Substitutions in a minibinder against a Corynebacterium HIT family hydrolase

A methionine on a loop near the target's N terminus stood out in this binding site, its flexible, nonpolar side chain touched by an isoleucine, a phenylalanine and a tyrosine of the starting binder. The target was a Corynebacterium protein of the group comprising diadenosine tetraphosphate (Ap4A) hydrolase and other HIT family hydrolases. All structures and binding outcomes described here came from computation rather than experiment.

Target sequence: MHMASVFTKIINGELPGRFVYRSENVVAFLSIEPLTYGHTLVVPVAEVDRWTDLPQNIWSEVNEASQLIGNAIRTAFDAPRCGYIIAGFDVPHTHIHLFPTDKMADYDFRNAMAADATDPAKMDEAAEKIREALDGLV

Starting binder sequence: SDEEIEELFMEFLKNPSDLDLLEKLIELIEEGVEDPEIARDFKQYFKVLLQYPDRLTEEAREAIKKFIQ

The 69-residue binder presented mainly its third helix, which ran from that methionine, M3, past target V6, P16 and I32 to A115 and D116. Helices 1 and 4 added salt bridges to target K9 and D116, respectively. Each mutant was made from the best binder so far, called the incumbent, and its substitutions were carried forward only if it took the incumbent's place.

Mutant 1. Following substitution of L to M at position 50, the target was predicted to be bound worse than by the incumbent. The leucine, on helix 3, had rested against target A115 and D116, whereas methionine only grazed them. Both side chains are hydrophobic, so the branched shape of leucine probably fitted this surface better than a flexible, unbranched chain.

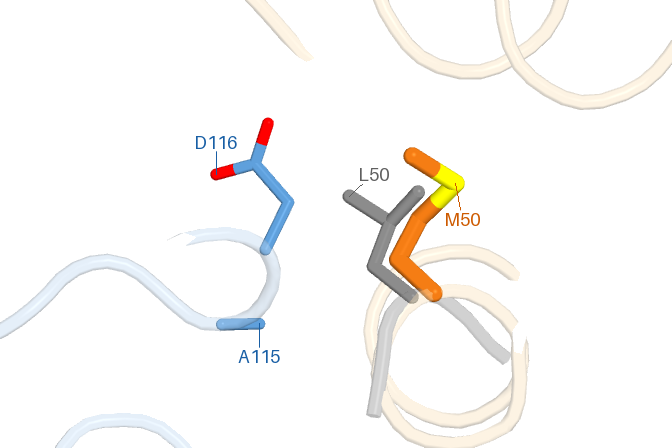
L to M at binder position 50, with the old side chain in gray, the new one in orange, and target A115 and D116 in blue. Each close-up shows one of several predicted models, with close polar atoms joined by dashes; a bond that most other predictions lack is treated as absent in the text.

Mutant 2. The binder was changed by F to D at position 42, and what followed for modelled binding was severe impairment. The phenylalanine ring had lain against target M3. Aspartate scarcely reached it, and binder I38 lost its hold on M3 too. Despite new contacts elsewhere, a small, charged group was apparently a poor partner for the methionine.

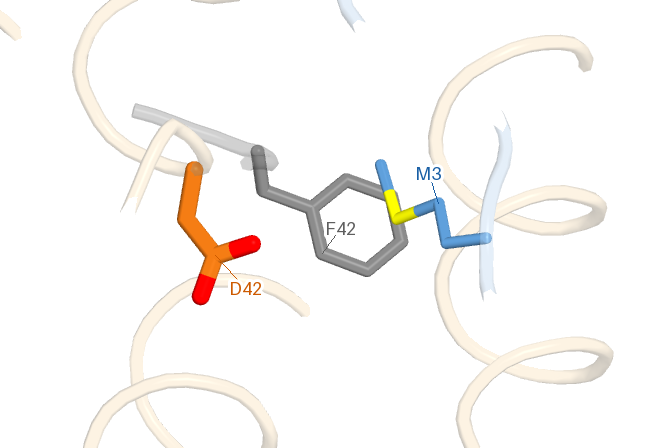
F to D at binder position 42, beside target M3.

Mutant 3. The short version for Y to F at position 45 was likely no change in predicted binding. Phenylalanine preserved the ring's contacts with target M3, V6, K9 and L15 but could not donate the hydrogen bond to the backbone of target A4. The hydroxyl therefore seemed to contribute little on balance. Tyrosine was retained.

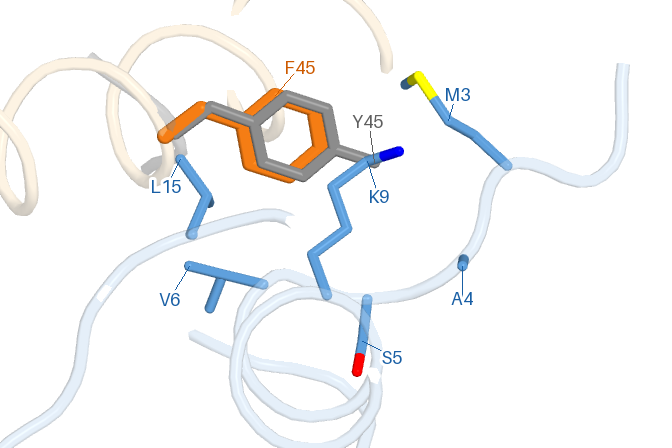
Y to F at binder position 45, among target M3, A4, V6, K9 and L15.

Mutant 4. With L to W at position 50, the mutant looked like a worse binder than the incumbent in the prediction. Tryptophan still met target A115 and D116, but binder K47 no longer lay against target I32 and E33, and binder Q44 left target V91. Other contacts formed, suggesting that the bulky ring shifted the helix into a less favorable fit.

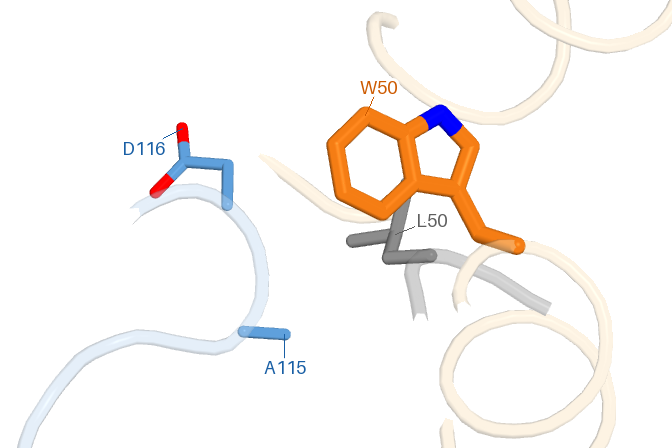
L to W at binder position 50, beside target A115 and D116.

Mutant 5. If tested, E to I at position 3 was expected to come out level with the incumbent. Both side chains touched target M1 from helix 1, and the rest of the interface was unaltered. Trading charge for hydrophobic surface may have mattered little because chain termini are often mobile and exposed.

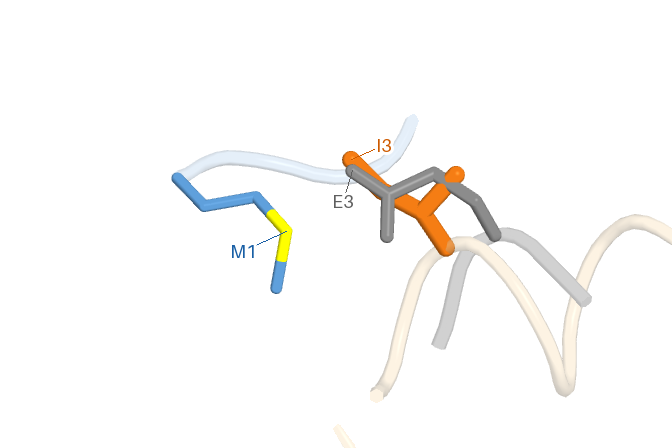
E to I at binder position 3, beside target M1.

Mutant 6. The mutant with Q to V at position 44 and Y to T at position 52, set against the incumbent, was computed to be a far weaker binder. Valine kept the glutamine's contact with target V6 but lost V91. Threonine, in the loop after helix 3, still touched target P16. Both smaller side chains probably covered less of the target, but their effects could not be separated.

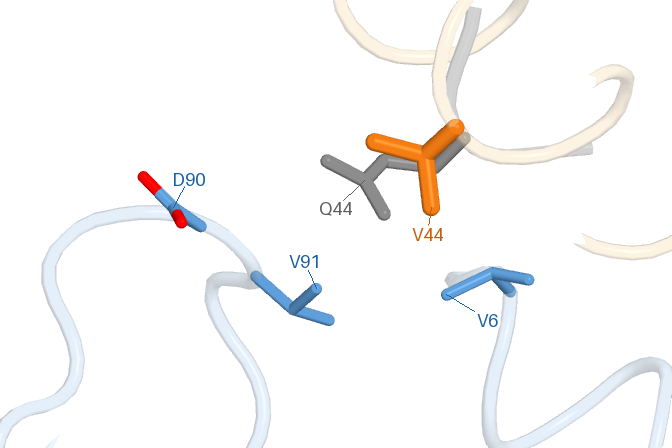
Q to V at binder position 44, with target V6, D90 and V91.

Mutant 7. Following Q to S at position 51 and K to R at position 65, the target was predicted to be bound better than by the incumbent. Glutamine had formed hydrogen bonds with target R18 and T118 and with the backbone of I32 and A115. Serine gave these up and simply nestled against I32 and A115, while binder Y52 gained contact with target R18. On helix 4, arginine kept the salt bridge to target D116 without the lysine's packing. The smaller residue at 51 may have eased crowding, but neither substitution could be credited alone. Both were carried forward.

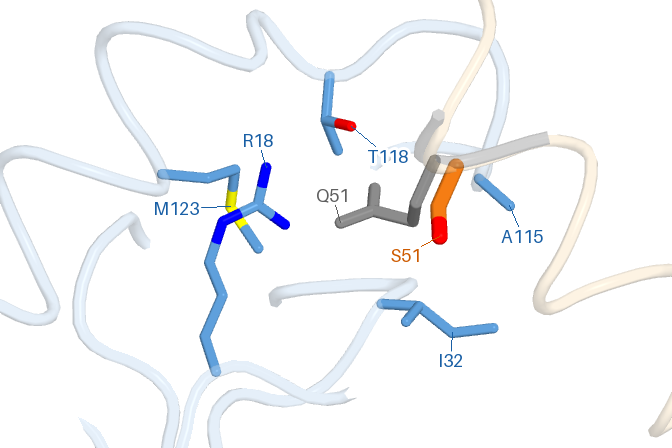
Q to S at binder position 51, with target R18, I32, A115, T118 and M123.

Mutant 8. The binder was changed by A to V at position 39, and the predicted result was enhanced binding. Neither residue made lasting contact with the target, so the effect was presumably indirect, perhaps through the seating of helix 3 within the binder. Binder L50 now lay against target A115 and D116, and binder S51 gained a hydrogen bond to target R18 while leaving A115. Binder R40 lost a hydrogen bond to the backbone of target F89. This mutant became the incumbent.

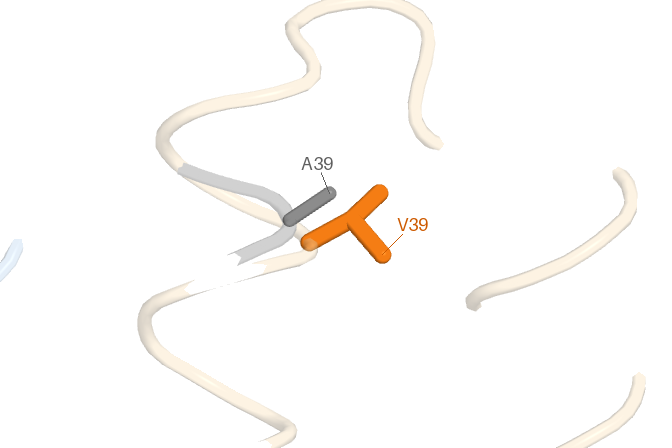
A to V at binder position 39, with no target residue near enough to be drawn.

Mutant 9. In short, the prediction for L to A at position 49 was likely worse binding. Leucine had only brushed target L15 and P16, and alanine made no persistent contact. Binder K47 and L50 also drew away from target I32 and A115, respectively. The leucine's bulk may have supported neighboring residues more than its own light contact implied.

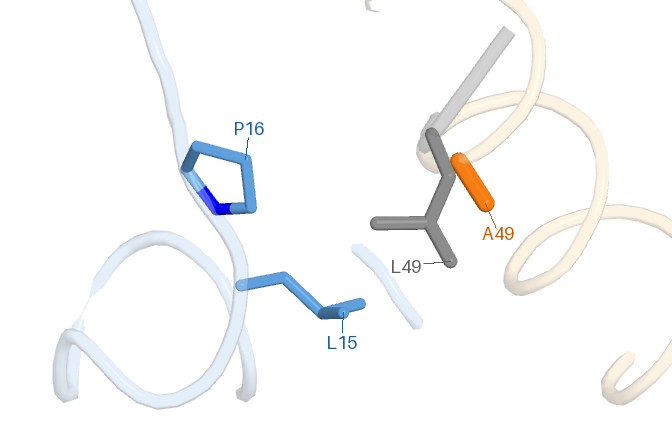
L to A at binder position 49, with target L15 and P16.

Mutant 10. With P to E at position 53, the modelled binder looked neither better nor worse than the incumbent. The loop proline had touched target P120, while glutamate found no regular partner. Nearby contacts were both lost and gained, so the contact between the prolines appeared dispensable. The incumbent stayed.

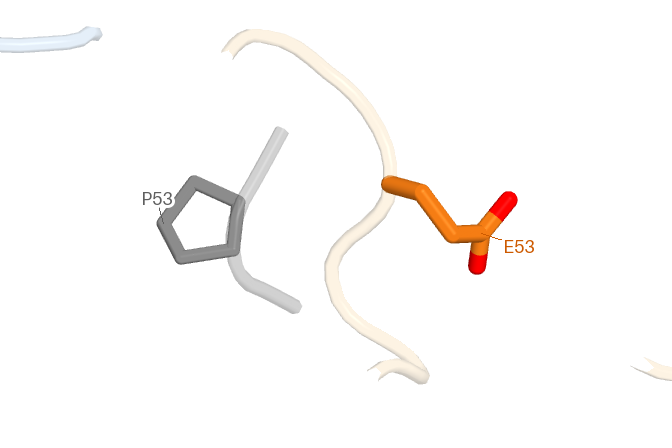
P to E at binder position 53, with the old binder laid onto the new pose and no target residue near enough to be drawn.

Mutant 11. In a test, E to T at position 3 would be expected to finish level with the incumbent. By this stage the glutamate had no stable contact with the target, and threonine only skimmed target M1. There was apparently little interaction here to lose or gain.

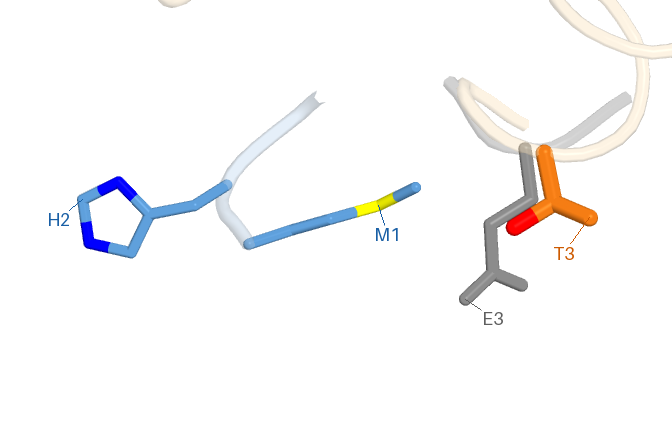
E to T at binder position 3, with target M1 and H2.

Mutant 12. Set against the incumbent, the mutant with L to F at position 50 was a weaker predicted binder. The ring kept the contacts with target A115 and D116, and others were added nearby, so the contacts did not explain the decline. Taken with methionine and tryptophan, the result suggested that this position favored the size and shape of leucine over hydrophobicity alone.

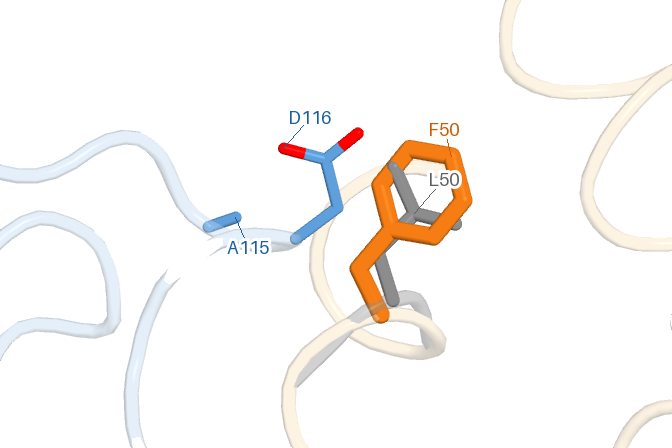
L to F at binder position 50, beside target A115 and D116.

Mutant 13. Following E to D at position 3, the target was predicted to be bound about as well as by the incumbent. Aspartate kept the negative charge and picked up a contact with target M1 that glutamate lacked. As with isoleucine, touching the target's first residue brought no evident benefit.

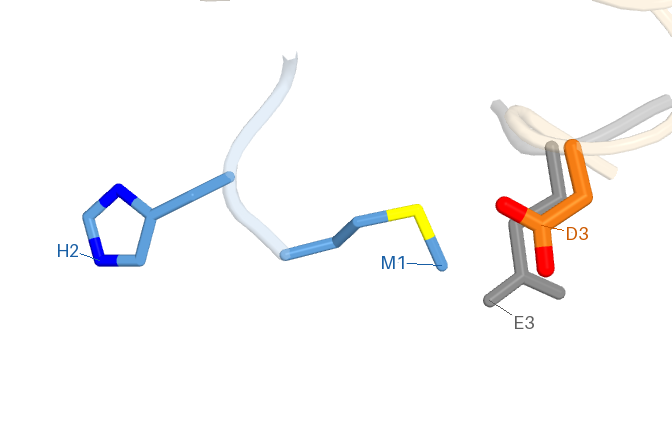
E to D at binder position 3, with target M1 and H2.

Mutant 14. The binder was changed by E to S at position 3 and Y to L at position 45, and computed binding was impaired. Serine, like glutamate, stayed clear of the target. Leucine held target V6 and K9 but lost M3, L15 and the hydrogen bond to A4. Given the tolerance of position 3, loss of the broad aromatic ring was the likelier cause, although this mutant did not isolate it.

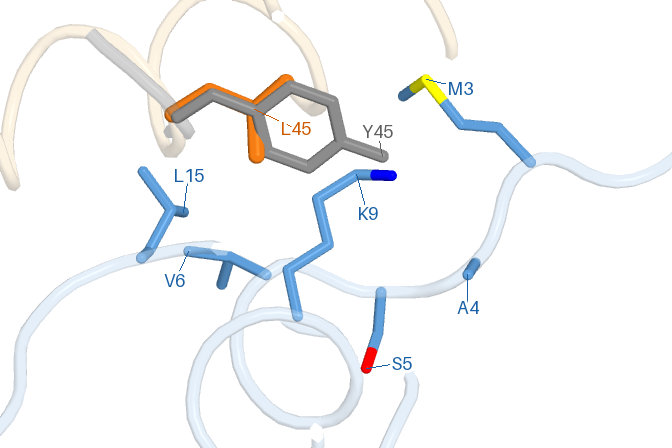
Y to L at binder position 45, among target M3, A4, V6, K9 and L15.

Mutant 15. The short version for D to L at position 41 was likely better binding, as modelled. Aspartate had hardly reached target M3, whereas leucine lay along M3, A4 and S5. Hydrogen bonds also appeared between binder Q44 and the backbone of target D90, and between the backbone of binder S51 and target R18. Leucine probably extended the nonpolar patch around the methionine without the cost of burying a charge. The substitution was carried forward.

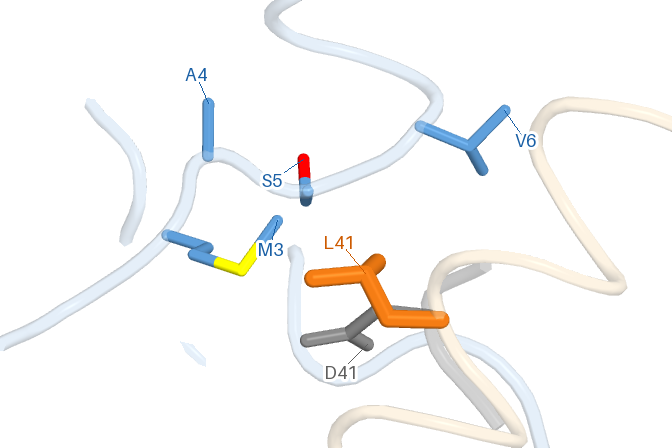
D to L at binder position 41, with target M3, A4, S5 and V6.

Mutant 16. With V to M at position 48 and R to K at position 65, the mutant looked like a worse binder than the incumbent in the model. Valine had sat against target L15 and P16, and the longer methionine reached instead to V6, I10 and I32. Lysine kept the salt bridge to target D116 and added packing there. Leaving L15 and P16 may have been costly, but so may the removal of arginine.

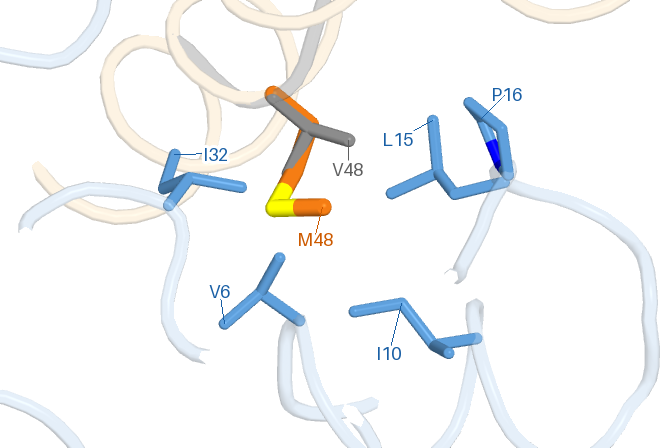
V to M at binder position 48, with target V6, I10, L15, P16 and I32.

Mutant 17. If tested together, Y to L at position 45 and L to M at position 50 were expected to come out far behind the incumbent. Leucine again lost target M3, L15 and the hydrogen bond to A4, while methionine touched target D116 but not A115. Loosening helix 3 at separate sites plausibly compounded the damage.

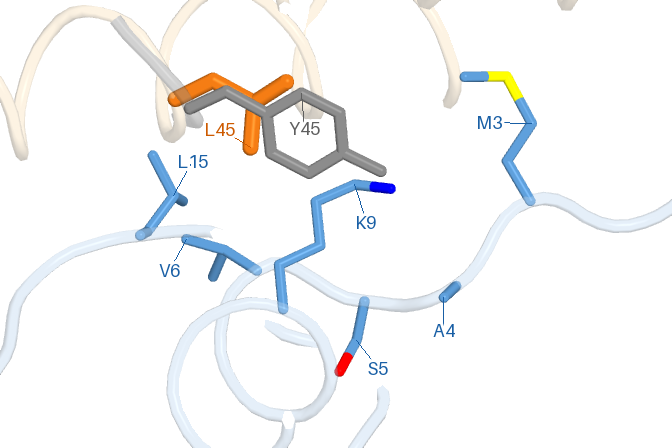
Y to L at binder position 45, with target M3, A4, S5, V6, K9 and L15.

Mutant 18. The mutant with Y to P at position 45, set against the incumbent, was predicted to bind more weakly. Of the tyrosine's partners, proline kept only target V6. Binder I38 also lost target M3, and binder L41 lost target A4 and S5. Proline lacks both an aromatic face and a backbone amide hydrogen, so it may have disturbed the helix as well as removing contact surface.

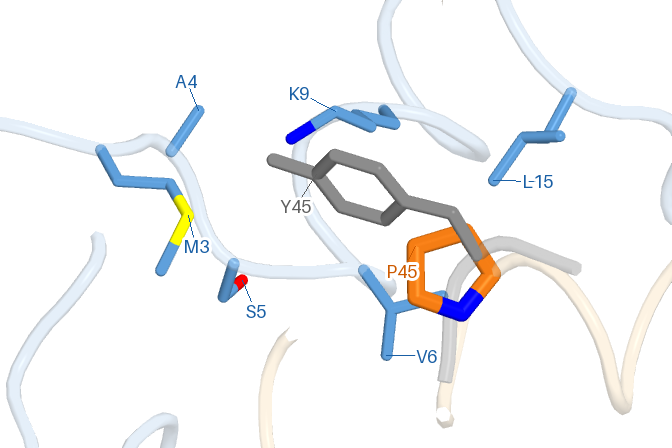
Y to P at binder position 45, among target M3, A4, S5, V6, K9 and L15.

Mutant 19. Following K to I at position 47, the target was expected to be bound worse than by the incumbent. Lysine had lain against target I32 and E33 and formed a salt bridge with the latter. Isoleucine retained only I32. This site seemed to suit a side chain with both a nonpolar stem and a positive tip.

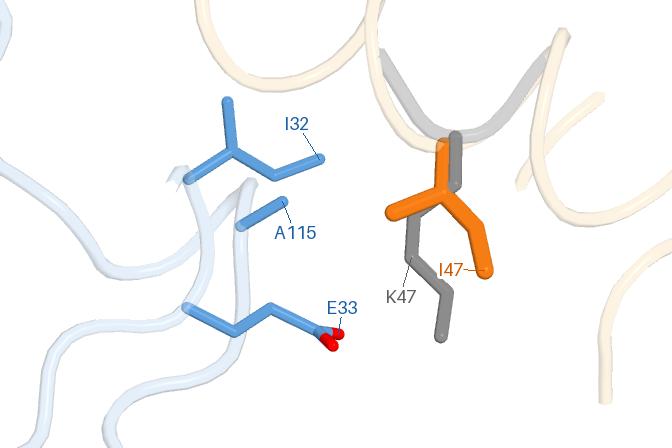
K to I at binder position 47, with target I32, E33 and A115.

The best design overall was mutant 15, which carried A to V at position 39, D to L at position 41, Q to S at position 51 and K to R at position 65. It was predicted to bind far better than the starting design, and its interface was modelled with confidence.

Final binder sequence: SDEEIEELFMEFLKNPSDLDLLEKLIELIEEGVEDPEIVRLFKQYFKVLLSYPDRLTEEAREAIRKFIQ

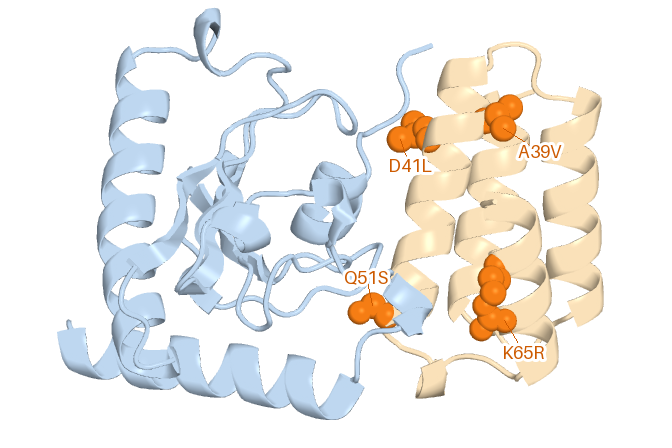
The whole final complex, with the target in pale blue, the binder in pale orange and the side chains that differ from the start as orange spheres.

Against this target, the predictions favored a helix 3 that presented hydrophobic side chains to the region around target M3. This meant leucine at binder position 41, phenylalanine at 42 and an aromatic ring at 45, where the hydroxyl was optional. Further along, they favored lysine at 47 opposite target E33, leucine at 49, and leucine at 50 against target A115 and D116. Valine at 39 helped without a lasting target contact of its own.

Serine at 51, near target R18, and arginine at 65, paired with target D116, were favored as a combination. The case for keeping binder Q44, V48 and Y52 likewise rested on double substitutions, while positions 3 and 53 tolerated the replacements tried. The predictions argued against aspartate beside target M3, losing the ring at 45, replacing the charge at 47 with isoleucine, trimming 49 to alanine, and placing methionine or a bulky aromatic residue at 50.